# Reading a nanobody interface with archease

Target, bacterial archease: MIPYEFIEHTADIGIKVKGDSPQDVFIDAARGMFNIIADTRRIKPKEQIEITQEAQGYDELLRGWLSELLYQFSVSGIVFNEFSIQSLSPDAVKAIAWGERAPGQIKTEIKAVTYHELEFKQTKDGYEARVIFDV

Starting nanobody: QVQLVETGGGLVQPGGSLRLSCTASGFSVRTQPMTWYRQAPGKQRELVAVIGGNSDYTNYTDSVRGRFTISRDNTKNMVYLQMNSLKPEDTAVYYCNVLNGDSWGQGTQVTVSS

Structure prediction before any mutation:
């Protein structure tokens, strides 16, 4: 009897975000991602990082934005819950994020921000995006 | 596109009060930390007050603490600065912005003199 077995990881978690502007969508998507990762209700804005990302189009830029925040969390342990976008275009974002280390507050590990069903679109009421995470 | 329009400045005697208003468009003031800056003649622009986007915190530069109050109305997409006990040293052009934002309005002049 083999003492372990491989299991297929088929459950993904995603978010769908609506906002009046691309900036609102980017920030609320980041908040959504960190609310999957951790309980952010008690996180204080003690530490900051600068984020710069470039891509071609808002959808790829959104993935890059979330992926860089996820990377910074993975190397620093900082759970981010406050964000300021200095500039945003379809090709680039420049921003600052704040948070603090909260090792006891982790709920779910996100391994990656995927390309699966990635979407960023303008609607009649504003903008919306969909992002799927590998957990 | 991001636009910021500051209003409410004017000439006031020392000890007086003013309320500044900032109307934002192109983004929601609820999502990001909002700030007031000021720039006196011949000086660098300085941060005066901040209100958090996701949290309820406020903070102020030492020279205005206890005299100035930053607030926000998410329904109107506006930010305010209530300025009490004004001093000549508060004379400046006042600007609102997203914390560390790159888009600036024209500002509103506050002049405190006898």
């Amino acid at each position: 009897m083999i003492p372990y077995e491989f299991i297929e990881h088929t459950a993904d978690i995603g978010i769908k975000v609506k906002g009046d502007s691309p900036q609102d969508v980017f920030i609320d998507a980041a908040r959504g991602m960190f609310n999957i990762i951790a309980d952010t209700r008690r996180i204080k804005p003690k530490e900051q990082i600068e984020i710069t990302q470039e891509a071609q189009g808002y959808d790829e830029l959104l993935r890059g934005w979330l992926s860089e925040l996820l990377y910074q969390f993975s190397v620093s342990g900082i759970v981010f819950n406050e964000f300021s976008i200095q500039s945003l275009s379809p090709d680039a974002v420049k921003a600052i994020a704040w948070g603090e280390r909260a090792p006891g507050q982790i709920k779910t590990e996100i391994k990656a921000v995927t390309y699966h069903e990635l979407e960023f679109k303008q609607t009649k009421d504003g903008y919306e995006a969909r992002v799927i995470f590998d957990v | 596109q991001v636009q910021l329009v500051e209003t409410g400045g004017g000439l006031v005697q020392p000890g007086g009060s003013l309320r500044l208003s900032c109307t934002a468009s192109g983004f929601s003031v609820r999502t990001q930390p909002m700030t007031w800056y000021r720039q006196a003649p011949g000086k660098q622009r300085e941060l005066v007050a901040v209100i958090g986007g996701n949290s309820d915190y406020t903070n102020y530069t030492d020279s205005v603490r206890g005299r100035f109050t930053i607030s926000r109305d998410n329904t109107k997409n506006m930010v305010y600065l209530q300025m009490n006990s004004l001093k000549p040293e508060d004379t400046a052009v006042y600007y609102c912005n997203v914390l560390n934002g790159d888009s600036w309005g024209q500002g509103t002049q506050v002049t405190v003199s006898s």

The target's site spans helical residues Q23, D24, I27, D28 and R31, strand residues E82 to Q86, I96 and W98, and loop residues K44 and P45. Numbering is sequential along each chain rather than by an antibody scheme, and all substitutions are in the binder. Every structure and change in binding is computed, not measured.

## Round 1

Is N54->T/N100->G predicted to sacrifice binding strength?

Result: No, strength is roughly preserved. In CDR2, T54 trades a hydrogen bond to the target's N81 backbone for side-chain bonds to R31 and E82. In CDR3, G100 gives up packing against target Q86 and I96 but keeps the backbone bond to Q86. Neither substitution is kept.

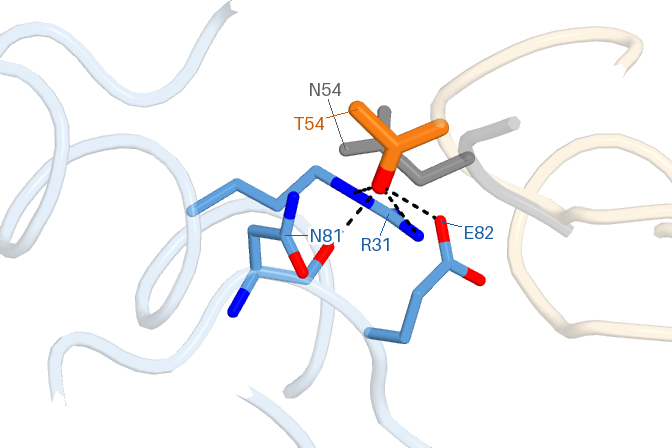
N54->T near target R31, N81 and E82, with the old side chain gray, the new one orange and target residues blue. Each close-up shows one of several predicted models, with close polar atoms joined by dashes; the discussion ignores those that don't recur across predictions.

## Round 2

What is the computed verdict on N54->S/G101->N: tighter, looser or the same?

Result: Tighter. S54 retains asparagine's contacts and adds a hydrogen bond to target E82, which the binder's S55 now engages too. N101 only grazes target Q86, where glycine had no lasting contact. Hydroxyls plausibly suit E82's carboxylate, though either substitution could be responsible. Both carry forward.

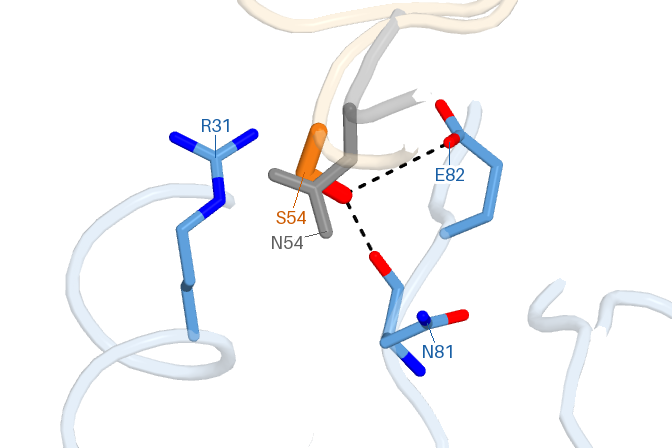
N54->S beside target R31, N81 and E82.

## Round 3

If the binder carried T31->K/L99->R, would its predicted binding get stronger?

Result: No, it would weaken sharply, with no reliable pose. T31 in CDR1 had hydrogen-bonded to target D24 and nestled against I27, while L99 in CDR3 lay against target W98. Long, charged side chains may fit these close contacts poorly.

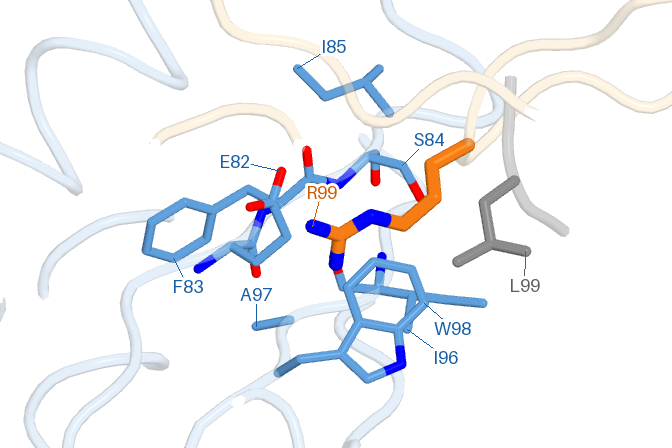
L99->R overlaid on the earlier pose, near target S84, I96 and W98.

## Round 4

Could you tell me whether N100->H improves predicted affinity?

Result: No, affinity is about steady. Histidine keeps the packing on target I96 and reaches W98, perhaps offsetting the lost backbone bond to Q86. N100 stays.

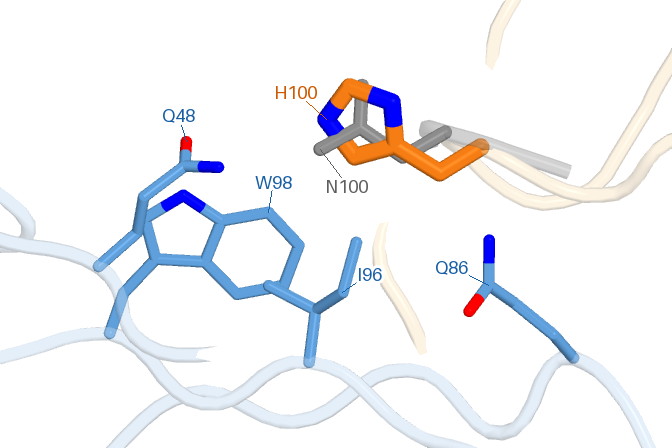
N100->H near target Q86, I96 and W98.

## Round 5

Is modelled binding impaired by G26->D/F27->Q?

Result: Yes, severely, and the pose becomes uncertain. Both original CDR1 residues only brush the target around S21, so lost contacts explain little. The loop's shape may suffer, or the new aspartate may be repelled by target D24.

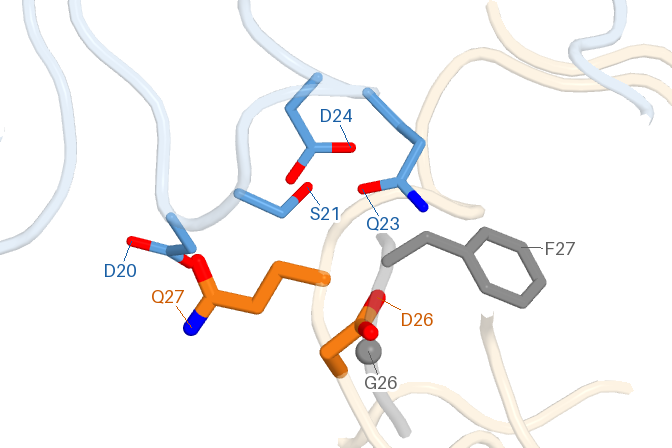
G26->D/F27->Q overlaid on the earlier pose, near target D20, S21, Q23 and D24.

## Round 6

Is the L99->W/N100->G variant predicted to be better, worse or a tie?

Result: Better, by a wide margin. W99 keeps the backbone bond to target S84 and extends its packing from W98 to P45. G100 only skims target Q86 and I96, and the binder's P33 leaves E82 and S84. The broad indole ring plausibly covers more nonpolar surface, although the substitutions are not separated here. Both carry forward.

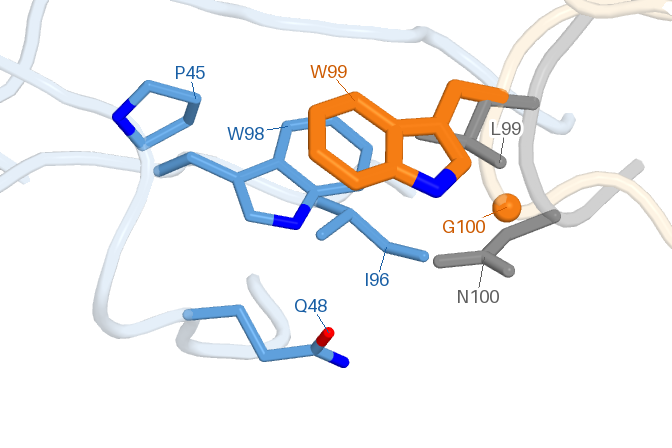
L99->W/N100->G near target P45, I96 and W98.

## Round 7

Does F27->I/S28->F sacrifice predicted binding strength?

Result: Yes, heavily, leaving no dependable pose. F27 had only light contacts, while S28 hydrogen-bonded to target D24 through both backbone and hydroxyl. Phenylalanine removes that hydroxyl and puts nonpolar bulk beside an acid, one possible cause.

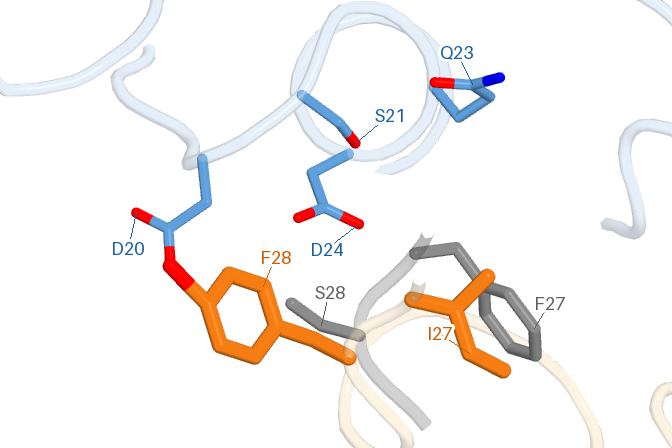
F27->I/S28->F near target S21, Q23 and D24.

## Round 8

Does Q32->L/S55->K give tighter, looser or the same modelled binding?

Result: Far looser, and the binder cannot be placed reliably. Q32 in CDR1 had lain against target I27 and S84, hydrogen-bonding to Q23 and the I85 backbone. Leucine cannot make those bonds. Lysine complements target E82 in charge but may be too long to replace S55.

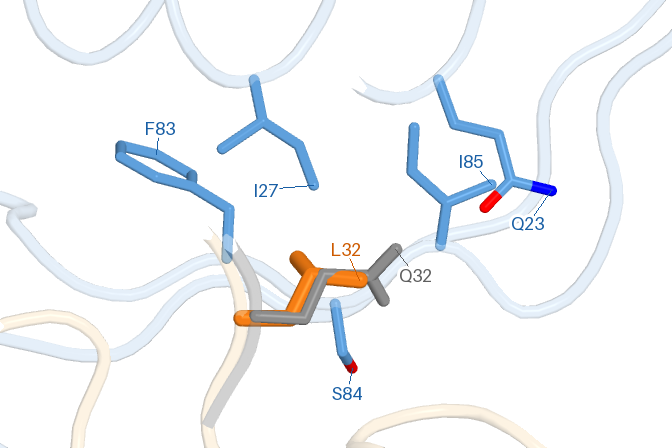
Q32->L overlaid on the earlier pose, near target Q23, I27, S84 and I85.

## Round 9

With G53->L/G100->P, would predicted binding get stronger?

Result: No, it would weaken greatly, with no clear pose. G53 had bonded to target E82 through its backbone, where leucine may crowd the approach. Proline restricts the CDR3 backbone near target Q86 and removes its NH donor.

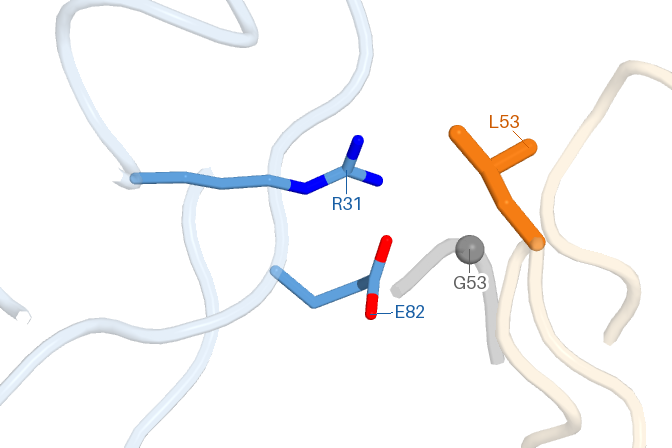
G53->L beside target R31 and E82.

## Round 10

Does Q32->E/S55->R improve computed affinity?

Result: No, affinity drops steeply and the pose is unresolved. Glutamate lacks the amide donor that Q32 probably offers the target's I85 backbone. Arginine replaces a compact partner for target E82 with a bulky one. Either could be harmful.

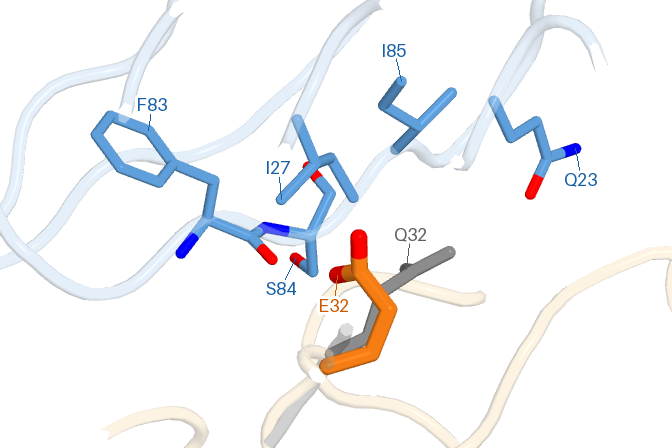
Q32->E overlaid on the earlier pose, near target Q23, I27, S84 and I85.

## Round 11

Is predicted binding impaired by S55->T?

Result: No, it is essentially preserved. Threonine keeps the side-chain bond to target E82, though the backbone bond goes. A small hydroxyl-bearing residue seems sufficient here. S55 stays.

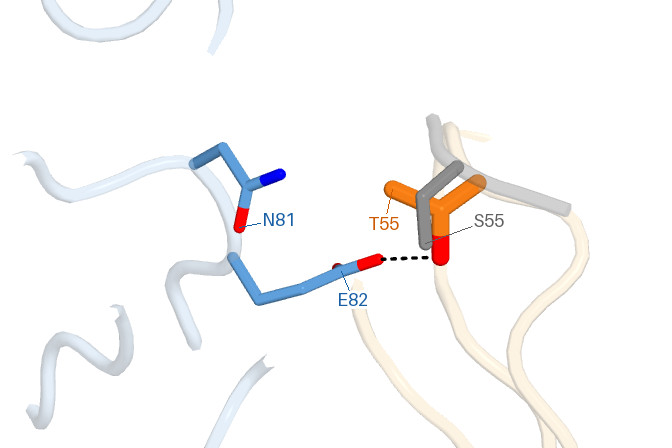
S55->T beside target N81 and E82.

## Round 12

How should G53->R/S55->Y be tagged in the prediction: better, worse or tie?

Result: Much worse, without a trustworthy pose. Both original residues hydrogen-bonded to target E82. Large replacements may crowd this turn, and arginine also brings positive charge near target R31.

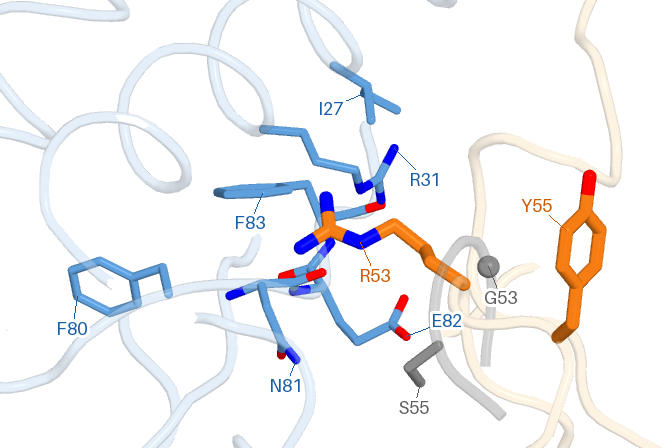
G53->R/S55->Y overlaid on the earlier pose, near target R31, N81 and E82.

## Round 13

Is F27->V expected to sacrifice binding strength?

Result: No, strength improves. Valine gives up phenylalanine's faint contacts with target S21, Q23 and D24, and the binder's S28 loses its bonds to D24. The contacts do not explain the gain; CDR1 may simply settle more comfortably. V27 carries forward.

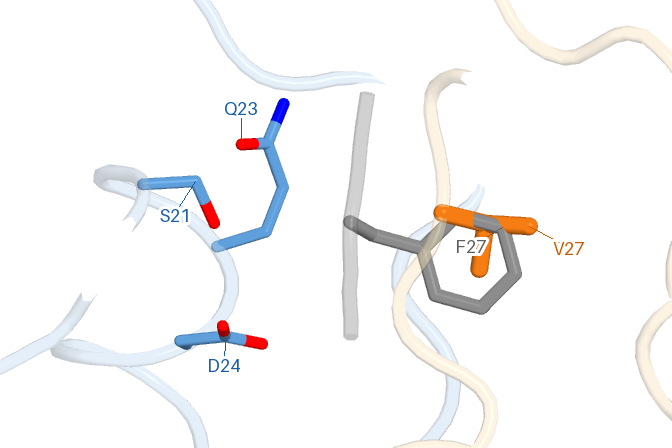
F27->V near target S21, Q23 and D24.

## Round 14

What is the predicted verdict on Q32->E alone: tighter, looser or the same?

Result: Much looser, with no credible pose. Glutamate nearly matches glutamine in shape, which points to chemistry as the cause. It probably cannot donate a hydrogen bond to the target's I85 backbone, and it would bury a charge against I27. This substitution could suffice to explain round 10.

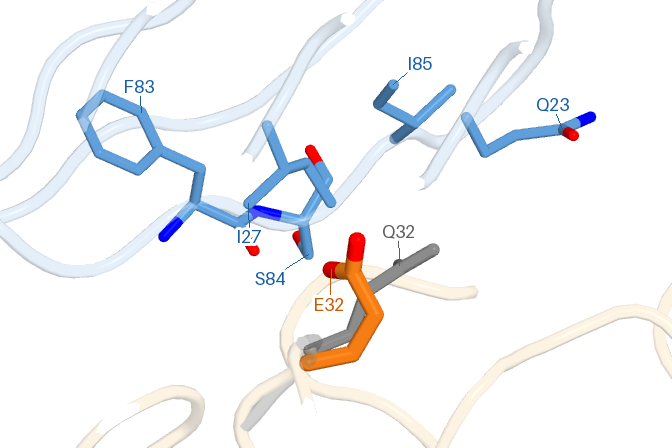
Q32->E alone, overlaid on the earlier pose near target I27, S84 and I85.

## Round 15

If the binder carried Q32->M/G53->D, would modelled binding get stronger?

Result: No, it would weaken drastically, leaving the pose in doubt. Methionine might pack against target I27 but cannot replace the amide's bond to I85. Aspartate puts negative charge where G53 approached target E82, possibly adding repulsion.

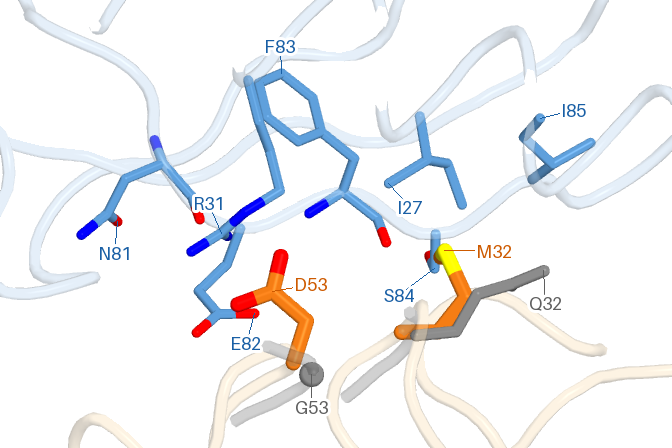
Q32->M/G53->D overlaid on the earlier pose, near target I27, E82 and I85.

## Round 16

Could you say whether T31->N/W99->Q improves predicted affinity?

Result: No, affinity drops substantially. N31 still bonds to target D24 and touches I27, adding a backbone bond to R31 but losing the packing on D24. Q99 retains target S84 and W98 but loses P45. Elsewhere, the binder's S28 regains D24, and S54 takes over from S55 at E82. Reduced packing may outweigh the new bonds, though neither substitution is isolated.

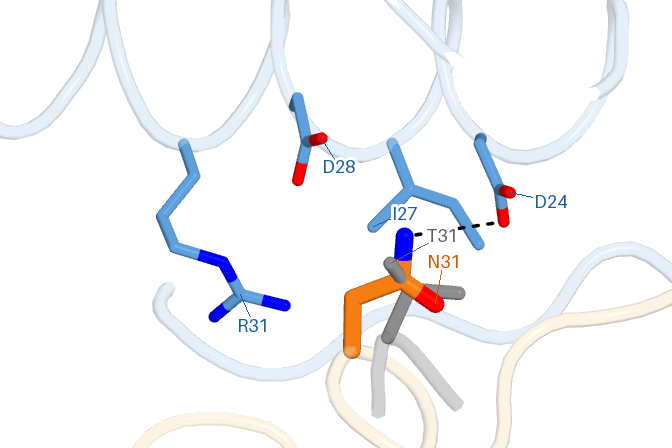
T31->N near target D24, I27, D28 and R31.

## Round 17

Is computed binding impaired by G52->D/S55->F?

Result: Yes, badly, and no convincing pose emerges. G52 lay just within reach of target E82, which aspartate could repel. Phenylalanine cannot reproduce S55's hydrogen bond to that same carboxylate.

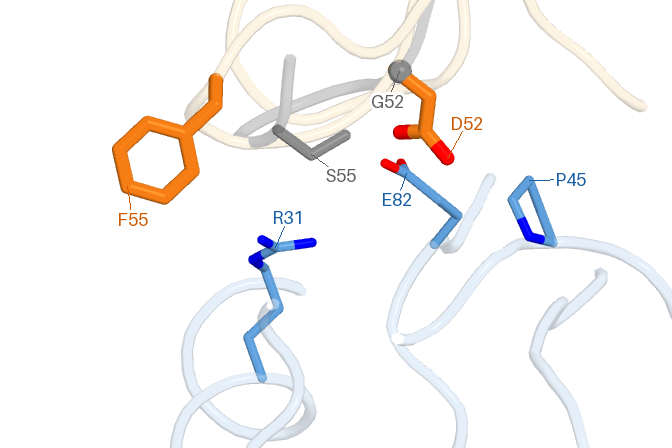
G52->D/S55->F overlaid on the earlier pose, near target R31, P45 and E82.

## Round 18

Is G100->H predicted to be better, worse or a tie?

Result: Worse. Histidine packs against target I96 and W98 but loses the backbone bond to Q86, while the binder's P33 returns to E82 and S84. A similar trade was neutral in round 4, against asparagine and beside L99. Glycine may simply suit this position better, particularly beside the bulky W99. G100 stays.

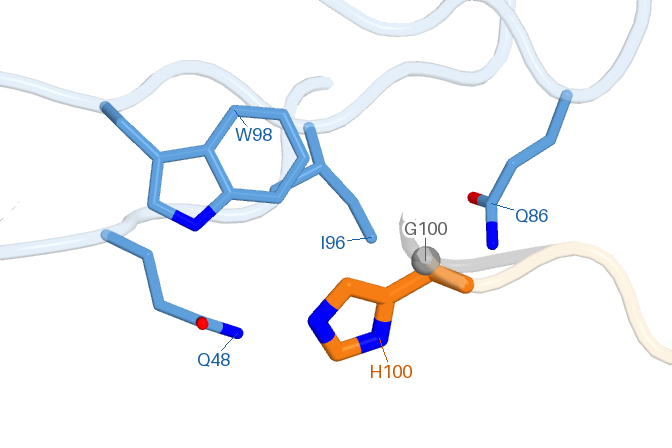
G100->H near target Q86, I96 and W98.

## The final design

The best design overall comes from round 13 and carries F27->V/N54->S/L99->W/N100->G/G101->N. It is predicted to bind far better than the starting nanobody, with a confidently modelled interface.

Final sequence: QVQLVETGGGLVQPGGSLRLSCTASGVSVRTQPMTWYRQAPGKQRELVAVIGGSSDYTNYTDSVRGRFTISRDNTKNMVYLQMNSLKPEDTAVYYCNVWGNDSWGQGTQVTVSS

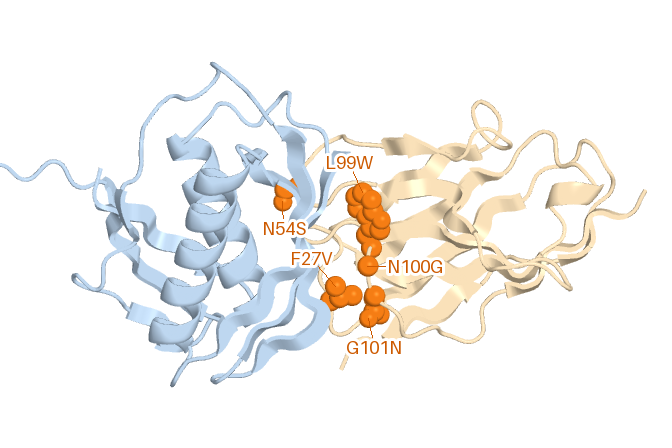
The final complex, with the target pale blue, the binder pale orange and side chains that differ from the start as orange spheres.

## What this target wants

Against the target's helix, the predictions favor the binder's R30 forming salt bridges with D24 and D28, and a compact, polar T31 against D24 and I27. Glutamine at binder position 32 has the clearest support: its amide bonds to the target's I85 backbone, and every variant replacing it fares far worse. Valine is preferred to phenylalanine at 27.

Around target E82 and R31, the predictions favor a small CDR2 turn, with glycines at 52 and 53, serine at 54, and serine or threonine at 55. The binder's Y57 rests against target K44 and P45.

In CDR3, they favor tryptophan at 99, spanning target P45 and W98, followed by glycine. The backbones of these residues bond to target S84 and Q86.

The predictions argue against acid at binder position 32 and histidine at 100 beside W99. Less certainly, since these changes come in pairs, they discourage bulk or charge at 52, 53 and 55, long polar side chains at 99, and proline at 100.